Biochemist: The target is a THD domain-containing protein from Euteleosteomorpha.

Target sequence: MSFKRLKRDQGSSRAVASFLQLTASSIKQLETKGNIAVIPWTVSVQHGKAITQKENRIVVQEDGYYLVFGQVLFKSPSIVMGHIIQSWGHAGAAATSTELLRCLQEMPGETPTNTCYTAGVVQLHQGDELELVIPFRPQALISMDADSTFFGVIQLN

Starting binder: SREGKTIRERLRDQLAFAEDYVAEHGDAPVARLVEAIKAILASDEDPERERYVALDDGGRPVPIN

Computed backbone of the complex, before any changes:
């Protein structure tokens, strides 16, 4: 099983390994812009060159299909919490964003912690910038632990 | 490669990569990603022709639109 996976020649094909994963960091603070919370990300995994980080955004360098994923662990006492992964076209300069993925989770009343995970395949264009945001709850309490709050993209070439 | 692979075939390639990554590094976020890819592949929905769905914490599909 794992021996078969070791037969894949790492680095011989550009299509196999373009992968960027960002995680939260316990030494960073959540940022707020109006009704939107933005997580200051740290790179935890980076392979290939088709997916790069620009501040708190992920930038794709090639047209194509990508698997996008994100998780936030919420600690807020609100009834419903969630996050949105959105894209900005025109090399990040678009006037409006496009919602790619949305995650909503009911929070337990007695233990107000829950994860909200989303993943999906989306078509992106060279220069698109992806961003994970927490709308509605600018005072959201979230875990900044790297294993609990993360955001990433894998190229599907 | 653009060798006519379907999106499902491409997802299987990345599942193998992600499984190798977890086996080597034990990364919890990549382990969760492995489960997400498996759930997408287990779905009867065609990832190419239909809107791709996100999975919530319980593994249920949610619309991406």
């Amino acid at each position: 099983m794992s021996f078969k996976r070791l037969k894949r020649d790492q680095g011989s094909s550009r299509a196999v390994a373009s992968f960027l994963q960002l995680t939260a960091s316990s030494i960073k603070q959540l940022e707020t812009k109006g009704n939107i919370a933005v997580i200051p990300w740290t790179v935890s995994v980076q392979h290939g060159k088709a997916i790069t980080q620009k501040e708190n955004r992920i930038v794709v360098q090639e047209d194509g299909y990508y698997l996008v994923f994100g998780q936030v662990l919420f600690k807020s006492p609100s009834i419903v919490m969630g996050h949105i992964i959105q894209s900005w076209g025109h090399a990040g300069a678009a006037a409006t964003s496009t919602e790619l993925l949305r995650c909503l989770q009911e929070m337990p009343g007695e233990t107000p912690t829950n994860t909200c995970y989303t993943a999906g395949v989306v078509q992106l264009h060279q220069g698109d910038e992806l961003e994970l945001v927490i709308p509605f709850r600018p005072q959201a309490l979230i875990s900044m632990d790297a294993d609990s709050t993360f955001f990433g993209v894998i190229q599907l070439n | 490669s653009r060798e006519g692979k379907t999106i499902r075939e491409r997802l299987r390639d990345q599942l193998a990569f992600a499984e190798d990554y977890v086996a080597e590094h034990g990364d919890a976020p990549v382990a969760r990603l492995v489960e997400a890819i498996k759930a997408i592949l287990a779905s009867d929905e065609d990832p190419e022709r239909e809107r791709y769905v996100a999975l919530d914490d319980g593994g249920r599909p949610v619309p991406i639109n």

Every structure and outcome we discuss is a model's prediction, not an experimental measurement.

The first round makes the binder replacements R32V and Y52F. R32, in helix 2, lies against target Y117 and F150; Y52, in strand 1, against target Y65 and V121. Determine whether binding rises.

Structural biologist: No, it is predicted to fall. V32 keeps both partners, but the binder shifts and F52 only grazes target L101, T118 and A119. Losing arginine's reach or tyrosine's packing may matter, though the pair doesn't separate them.

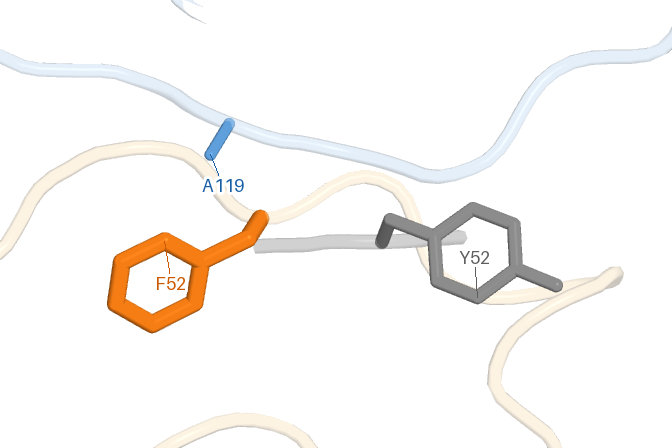
Y52F near target A119, with the old side chain gray, the new one orange and the target's residues blue. Only one of the repeated predictions is pictured each time, with dashes for its possible hydrogen bonds; only those that persist from model to model count as bonds in the text.

Biochemist: Consider R32F, at that same contact with target Y117 and F150, plus V62F in strand 2, where valine has no steady partner. Do they raise, lower or preserve binding?

Structural biologist: They lower predicted binding sharply. In a shifted pose, F32 retains both neighbours and F62 reaches target L104. These contacts don't explain the loss.

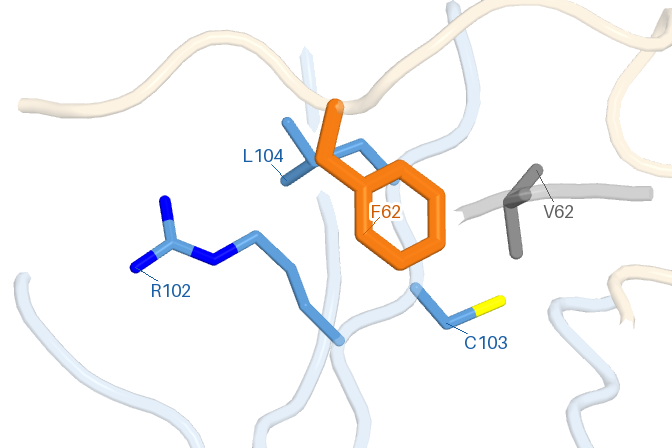
V62F beside target R102, C103 and L104.

Biochemist: Binder F17, in helix 1, rests on target F19, while V53, in strand 1, brushes target A119 and G120. Predict which way F17M with V53M shifts affinity.

Structural biologist: Downward; predicted affinity drops steeply, and the binder has no reliable placement. Flexible methionine may be a poor substitute for ring-against-ring packing, although V53M could also be responsible.

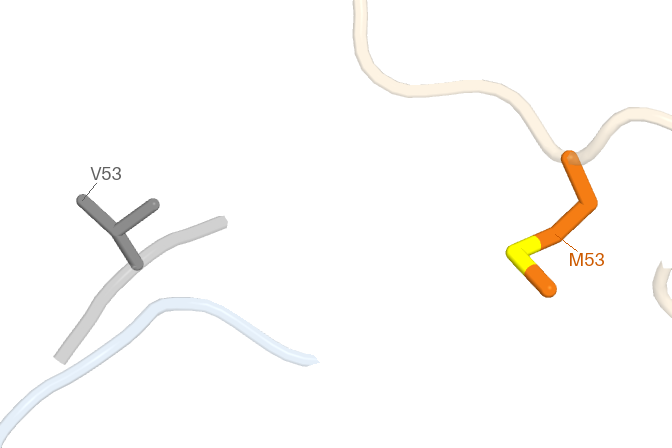
V53M laid onto the parent's pose, with no target residue close enough to draw.

Biochemist: In strand 1, R51 has no lasting target contact, and Y52 meets target Y65 and V121. Is binding preserved with R51Q and Y52F?

Structural biologist: Yes, essentially preserved in the prediction. The binder moves, Q51 packs against target V121, and F52 meets target L101. Binder Q51 and L55 form backbone hydrogen bonds with target V121 and Y117, respectively. The strand seems to trade one arrangement for a comparable one.

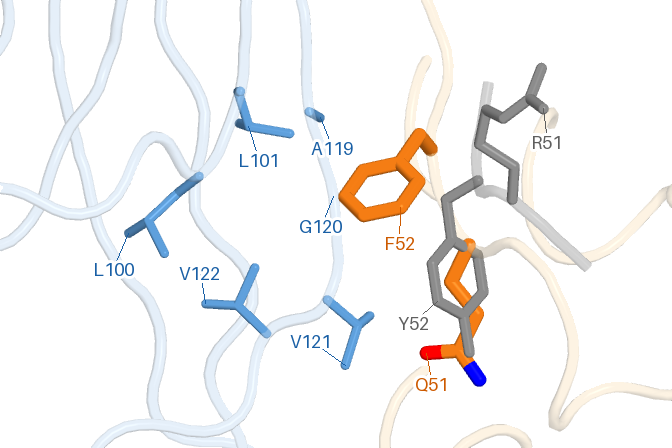
R51Q and Y52F near target L101, A119 and V121.

Biochemist: Y52F again alters the contact with target Y65 and V121, now alongside D56N at an unengaged loop position. Briefly: this pair and binding?

Structural biologist: No appreciable predicted effect. After a shift, F52 just brushes target V121, and N56 skims target R102, C103 and Y117. The tyrosine's original packing appears dispensable.

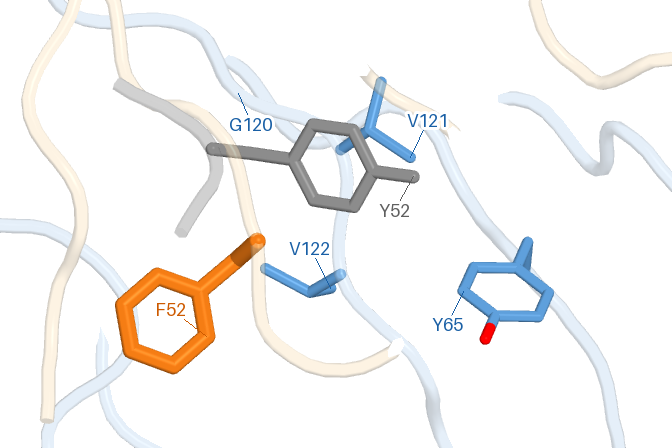
Y52F beside target Y65, G120 and V121.

Biochemist: Binder A54, in strand 1, lightly touches target L101, T118 and A119; loop residue L55 grazes target Y117, T118 and A119. Does the A54Y, L55Y variant hold on more tightly?

Structural biologist: Seemingly not; its modelled grip stays similar. In a new pose, Y54 leans on target Y117 and hydrogen-bonds through its backbone to target T118 and A119, while Y55 meets target T118. Backbone bonds need no tyrosine, so the rings may add little.

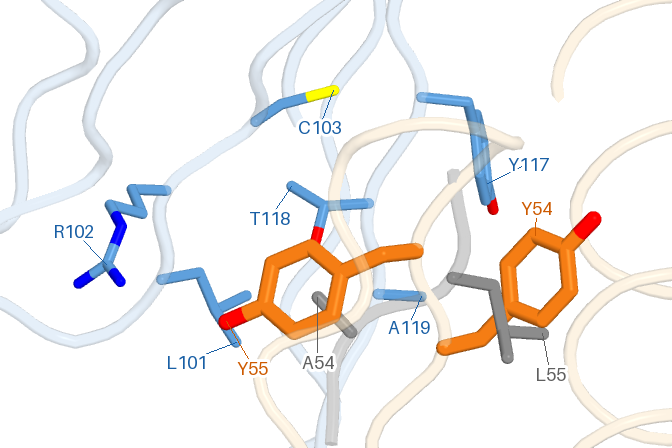
A54Y and L55Y beside target Y117, T118 and A119.

Biochemist: In helix 1, I7 sits against target Y65 and V121, while R10 touches target L156 and hydrogen-bonds to its backbone. Determine whether binding rises after I7L and R10Q.

Structural biologist: No, computed binding falls. L7 keeps target Y65 but exchanges V121 for L156. Q10 touches target L156 and N157, bonding to the latter's backbone. Leucine's different branching may fit this hydrophobic patch less well, but neither replacement is isolated.

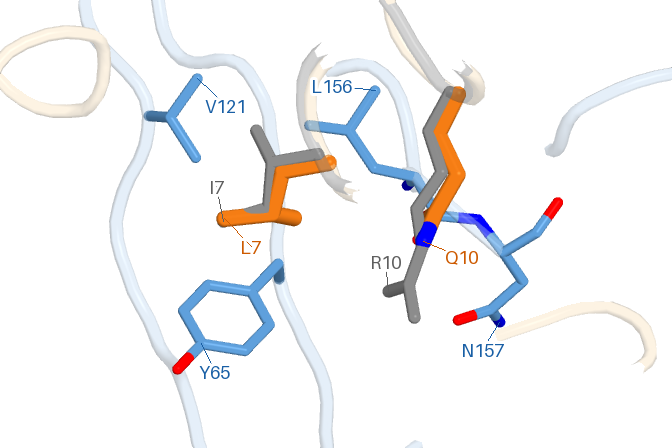
I7L and R10Q with target Y65, V121, L156 and N157.

Biochemist: Consider Y52L, removing the ring beside target Y65 and V121, with D57Y, where a loop aspartate grazes target Q105. Is binding raised, lowered or preserved?

Structural biologist: Preserved, the model predicts. L52 has no steady partner, and Y57 only skims target C103. This again suggests the parent depends little on its ring at 52.

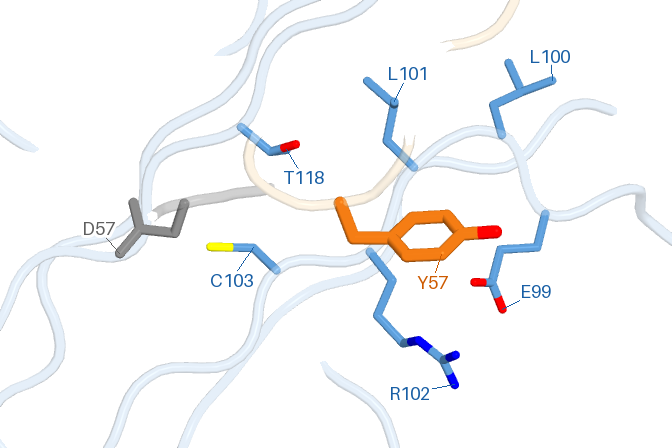
D57Y near target L101, R102 and C103.

Biochemist: Binder D13, in helix 1, lacks a steady partner, whereas Y52 has target Y65 and V121. Predict how D13S with Y52F shifts affinity.

Structural biologist: In neither direction; expected affinity is about unchanged. The pose moves and neither new residue stays in contact, so both positions seem tolerant here.

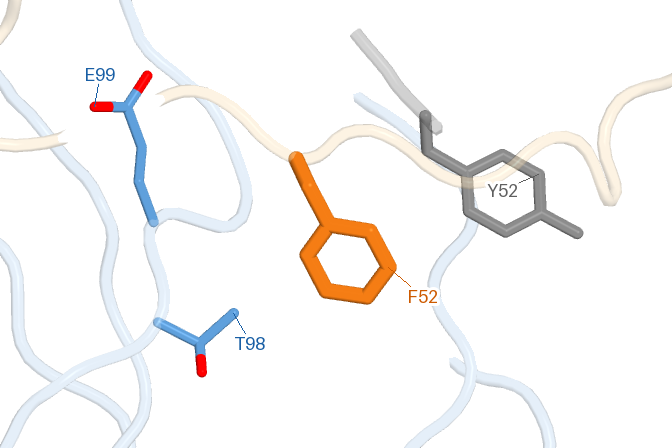
Y52F near target T98 and E99.

Biochemist: D20, in binder helix 1, forms a salt bridge with target R5, and I37, in helix 2, rests on target L67. Is binding preserved with D20N and I37N?

Structural biologist: No, it is predicted to be greatly reduced, with no trustworthy bound arrangement. One asparagine removes a charge pairing; the other puts a polar amide against a greasy surface. Either could be costly.

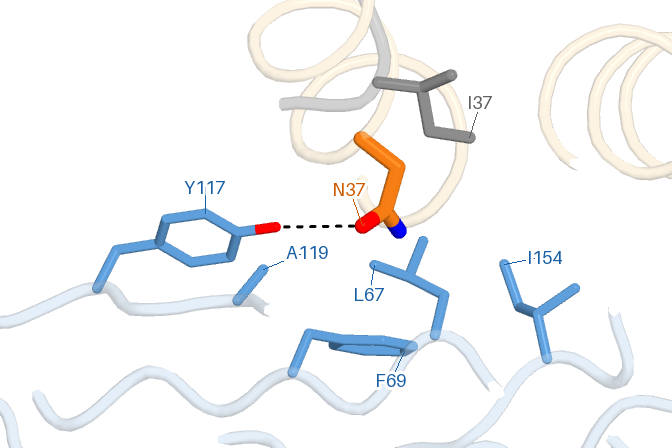
I37N with target L67, F69, Y117, A119 and I154.

Biochemist: The parent is still the starting design. Q14V changes a helix 1 contact with target I154, and R51Q changes an unengaged strand residue. Briefly: these replacements and binding?

Structural biologist: They improve predicted binding, and both carry forward. V14 touches target I154 and L156, while Q51 stays unengaged. The pose shifts, pairing the backbones of binder V53 and target V121. Valine plausibly suits its two aliphatic neighbours better than glutamine would, though R51Q may contribute.

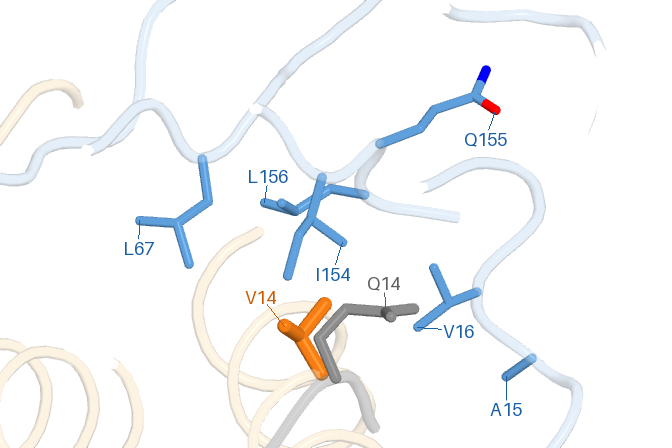
Q14V among target V16, L67, I154 and L156.

Biochemist: In this new parent, I40 of helix 2 brushes target A119, and loop residue D57 has no stable contact. Does the I40M, D57P variant hold on more tightly?

Structural biologist: Seemingly not; its predicted grip stays similar. With some repositioning, M40 reaches target L67 and A119, while P57 remains free. The cost of ordering methionine may offset its extra packing.

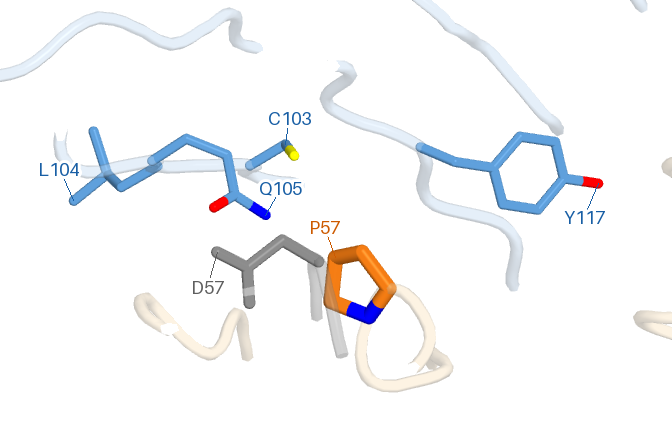
D57P near target C103, L104, Q105 and Y117.

Biochemist: Binder I37 lies on target L67, and loop residue I64 currently has no steady partner. Determine whether binding rises after I37F and I64V.

Structural biologist: No, it falls a long way in the prediction. F37 still meets target L67 and V64 stays free, but the binder moves: L33 loses target I154, and V53 loses its backbone bond to target V121. The bulky ring probably unseats helix 2, although I64V is not ruled out.

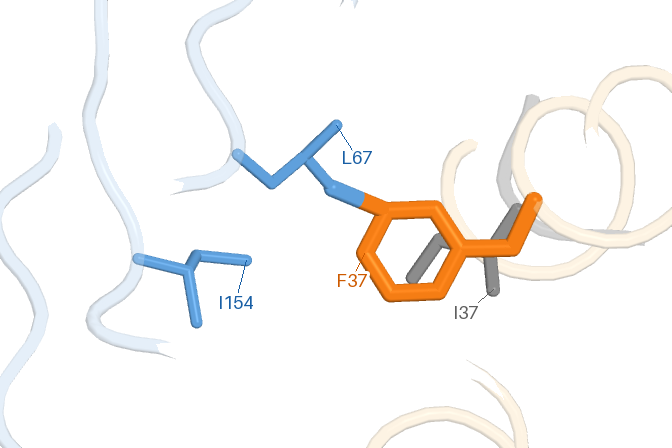
I37F beside target L67 and I154.

Biochemist: Consider D44P and G58E, both in binder loops without lasting target contacts. Do they raise, lower or preserve binding?

Structural biologist: They lower modelled binding. Neither new residue engages, yet the pose changes, and the backbone bond to target V121 passes from binder V53 to Q51. Adding proline and removing glycine both restrict backbone shape, so the harm may be indirect.

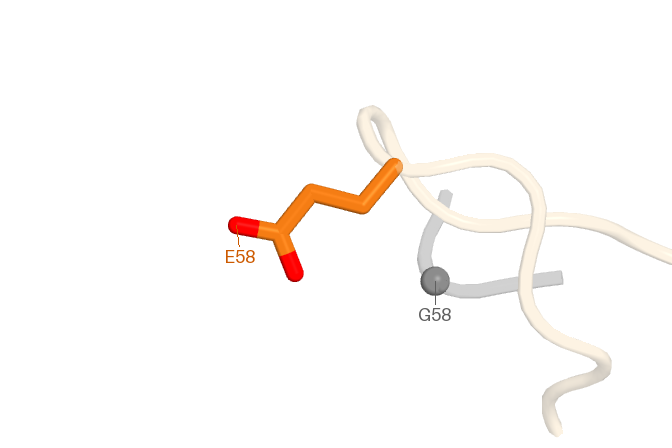
G58E, with no target residue near enough to show.

Biochemist: A36, in binder helix 2, sits against target Y117, while loop residue D57 is unengaged. Predict which way A36M with D57M shifts affinity.

Structural biologist: Downward; computed affinity drops. M36 touches target Y117 and A119, and M57 skims target Q105, N114 and T115. As the binder shifts, V14 loses target L156 and V53 loses its bond to target V121. Methionine may be too large where alanine allows a close approach.

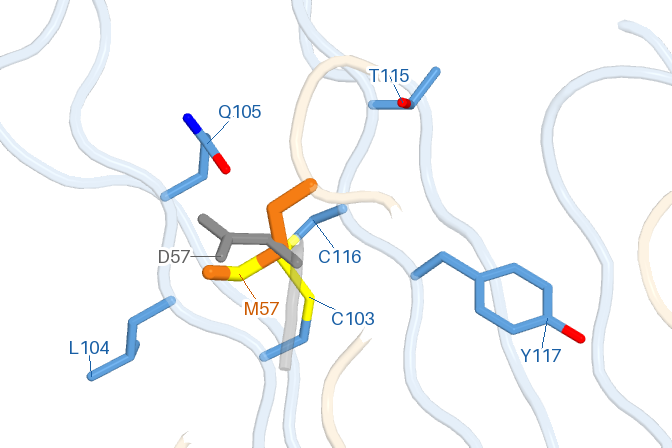
D57M near target Q105, T115 and Y117.

Biochemist: Binder V14 contacts target I154 and L156, and D57 has no steady partner. Is binding preserved in the V14A, D57P variant?

Structural biologist: Yes, it is predicted to be essentially preserved. A14 only grazes those two residues and P57 stays free, while binder K5 and R10 gain hydrogen bonds to the target's terminal backbone. These may compensate, or a small nonpolar residue at 14 may suffice. The parent keeps valine.

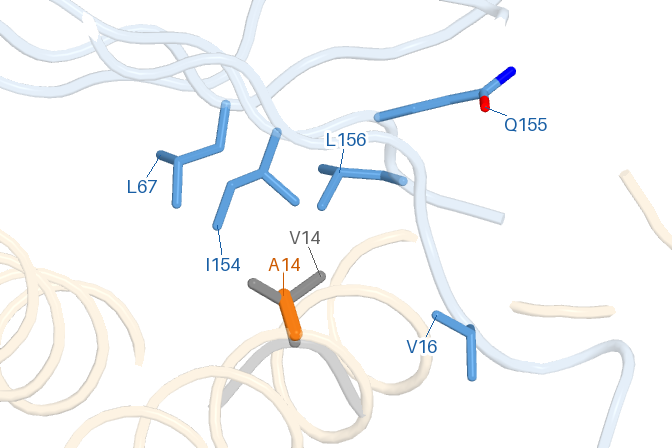
V14A among target V16, L67, I154 and L156.

Biochemist: Binder loop residue R2 touches target N157, and L33, in helix 2, nestles against target L67, F69 and I154. Briefly: R2E with L33E, and binding?

Structural biologist: They severely impair predicted binding, leaving no dependable pose. Burying a carboxylate among three hydrophobic side chains is the likeliest cause, since it gives up water without gaining a partner. The charge reversal at 2 may add to that.

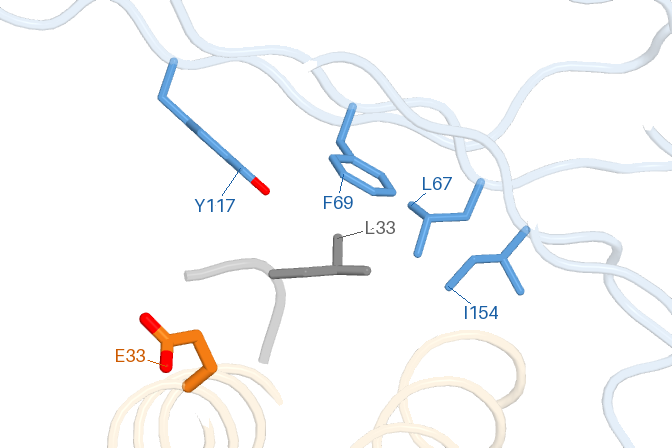
L33E laid onto the parent's pose, with target L67, F69, Y117 and I154.

Biochemist: R10, in binder helix 1, lies against target L156 and N157, while loop residue L55 has no lasting contact. Does the R10Q, L55G variant hold on more tightly?

Structural biologist: Seemingly yes; predicted binding improves, and this becomes the parent. Q10 keeps both neighbours and hydrogen-bonds to the backbone of target N157, while G55 brushes target Q105, N114 and T115. In the shifted pose, binder R32 bonds to target Q71 and binder Q51 engages target L101 and R102, though V53 loses its backbone pairing. Glycine may let the strand settle differently. R10Q made the same bond in the unfavorable pairing with I7L, so that bond alone guarantees nothing.

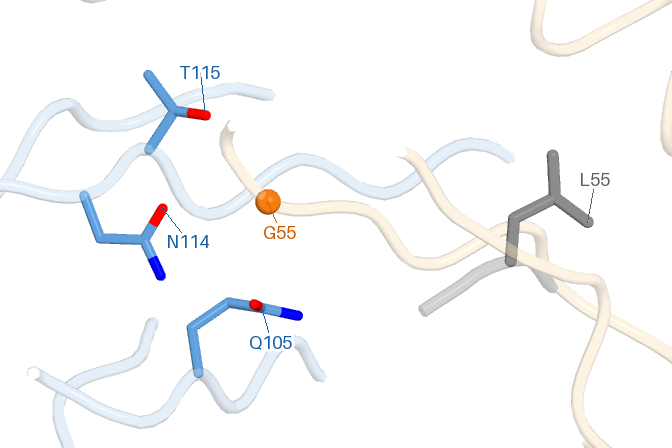
L55G beside target Q105, N114 and T115.

Biochemist: V30, in binder helix 2, touches target F19. Binder Q51 now rests on target L101 and hydrogen-bonds to target T118 and the R102 backbone. Determine whether binding rises after V30L and Q51F.

Structural biologist: No, it is expected to fall. L30 keeps target F19, but F51 merely grazes target V121, the strand's pairing slides along, and binder R32 loses its bond to target Q71. Phenylalanine cannot supply glutamine's side-chain hydrogen bonds, which may explain the slip; V30L could also contribute.

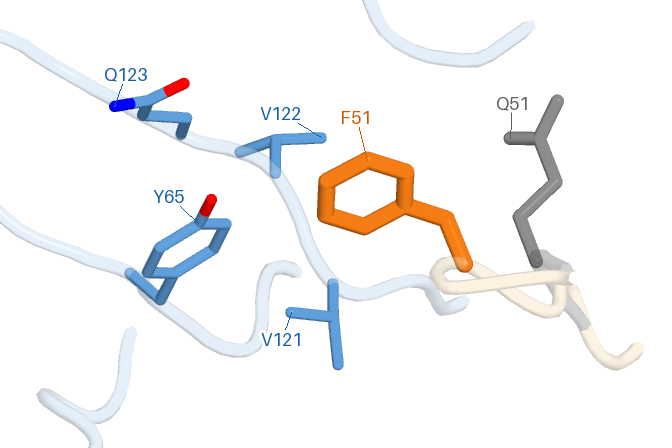
Q51F near target Y65, V121, V122 and Q123.

Biochemist: Which design comes out best overall?

Structural biologist: The one carrying R10Q, Q14V, R51Q and L55G. It is predicted to bind far better than the start, and its interface is modelled with confidence.

Final binder: SREGKTIREQLRDVLAFAEDYVAEHGDAPVARLVEAIKAILASDEDPEREQYVAGDDGGRPVPIN

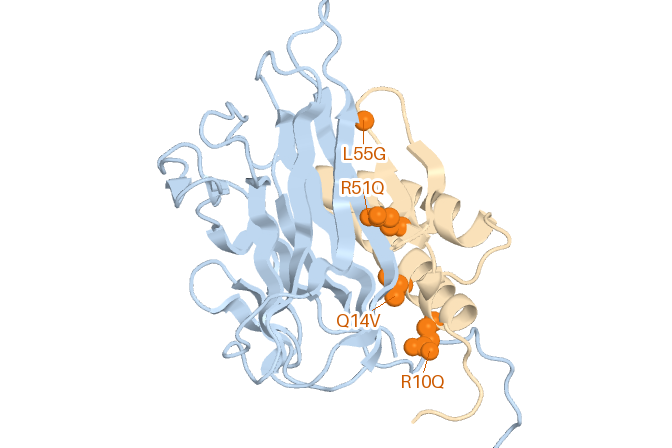
The whole final complex, with the target pale blue, the binder pale orange and side chains that differ from the start as orange spheres.

Biochemist: What does this target want from a binder?

Structural biologist: The predictions favor a closely fitted hydrophobic centre, although paired replacements make each position's role an inference. Helix 2 supplies aliphatic L33 and I37 for the patch around target L67 and F69, and a small A36 against target Y117. Helix 1 places I7 on target Y65 and V121, a small nonpolar residue at 14 near target I154, and aromatic F17 on target V16 and F19.

Around that centre, they favor hydrogen-bonding side chains: binder Q10 for the backbone of target N157, R32 for target Q71 and T115, and Q51 for target R102 and T118. Binder Y52 and A54 pair backbones with target A119 and Y117, followed by a flexible G55.

They argue against charge at binder position 33, polarity or a large ring at 37, bulk at 36, hydrophobic substitutes for R32 or Q51, and stiffening the loops at 44 and 58. Extra contacts from larger side chains are no reason in themselves to expect tighter binding, especially when they disturb the central fit.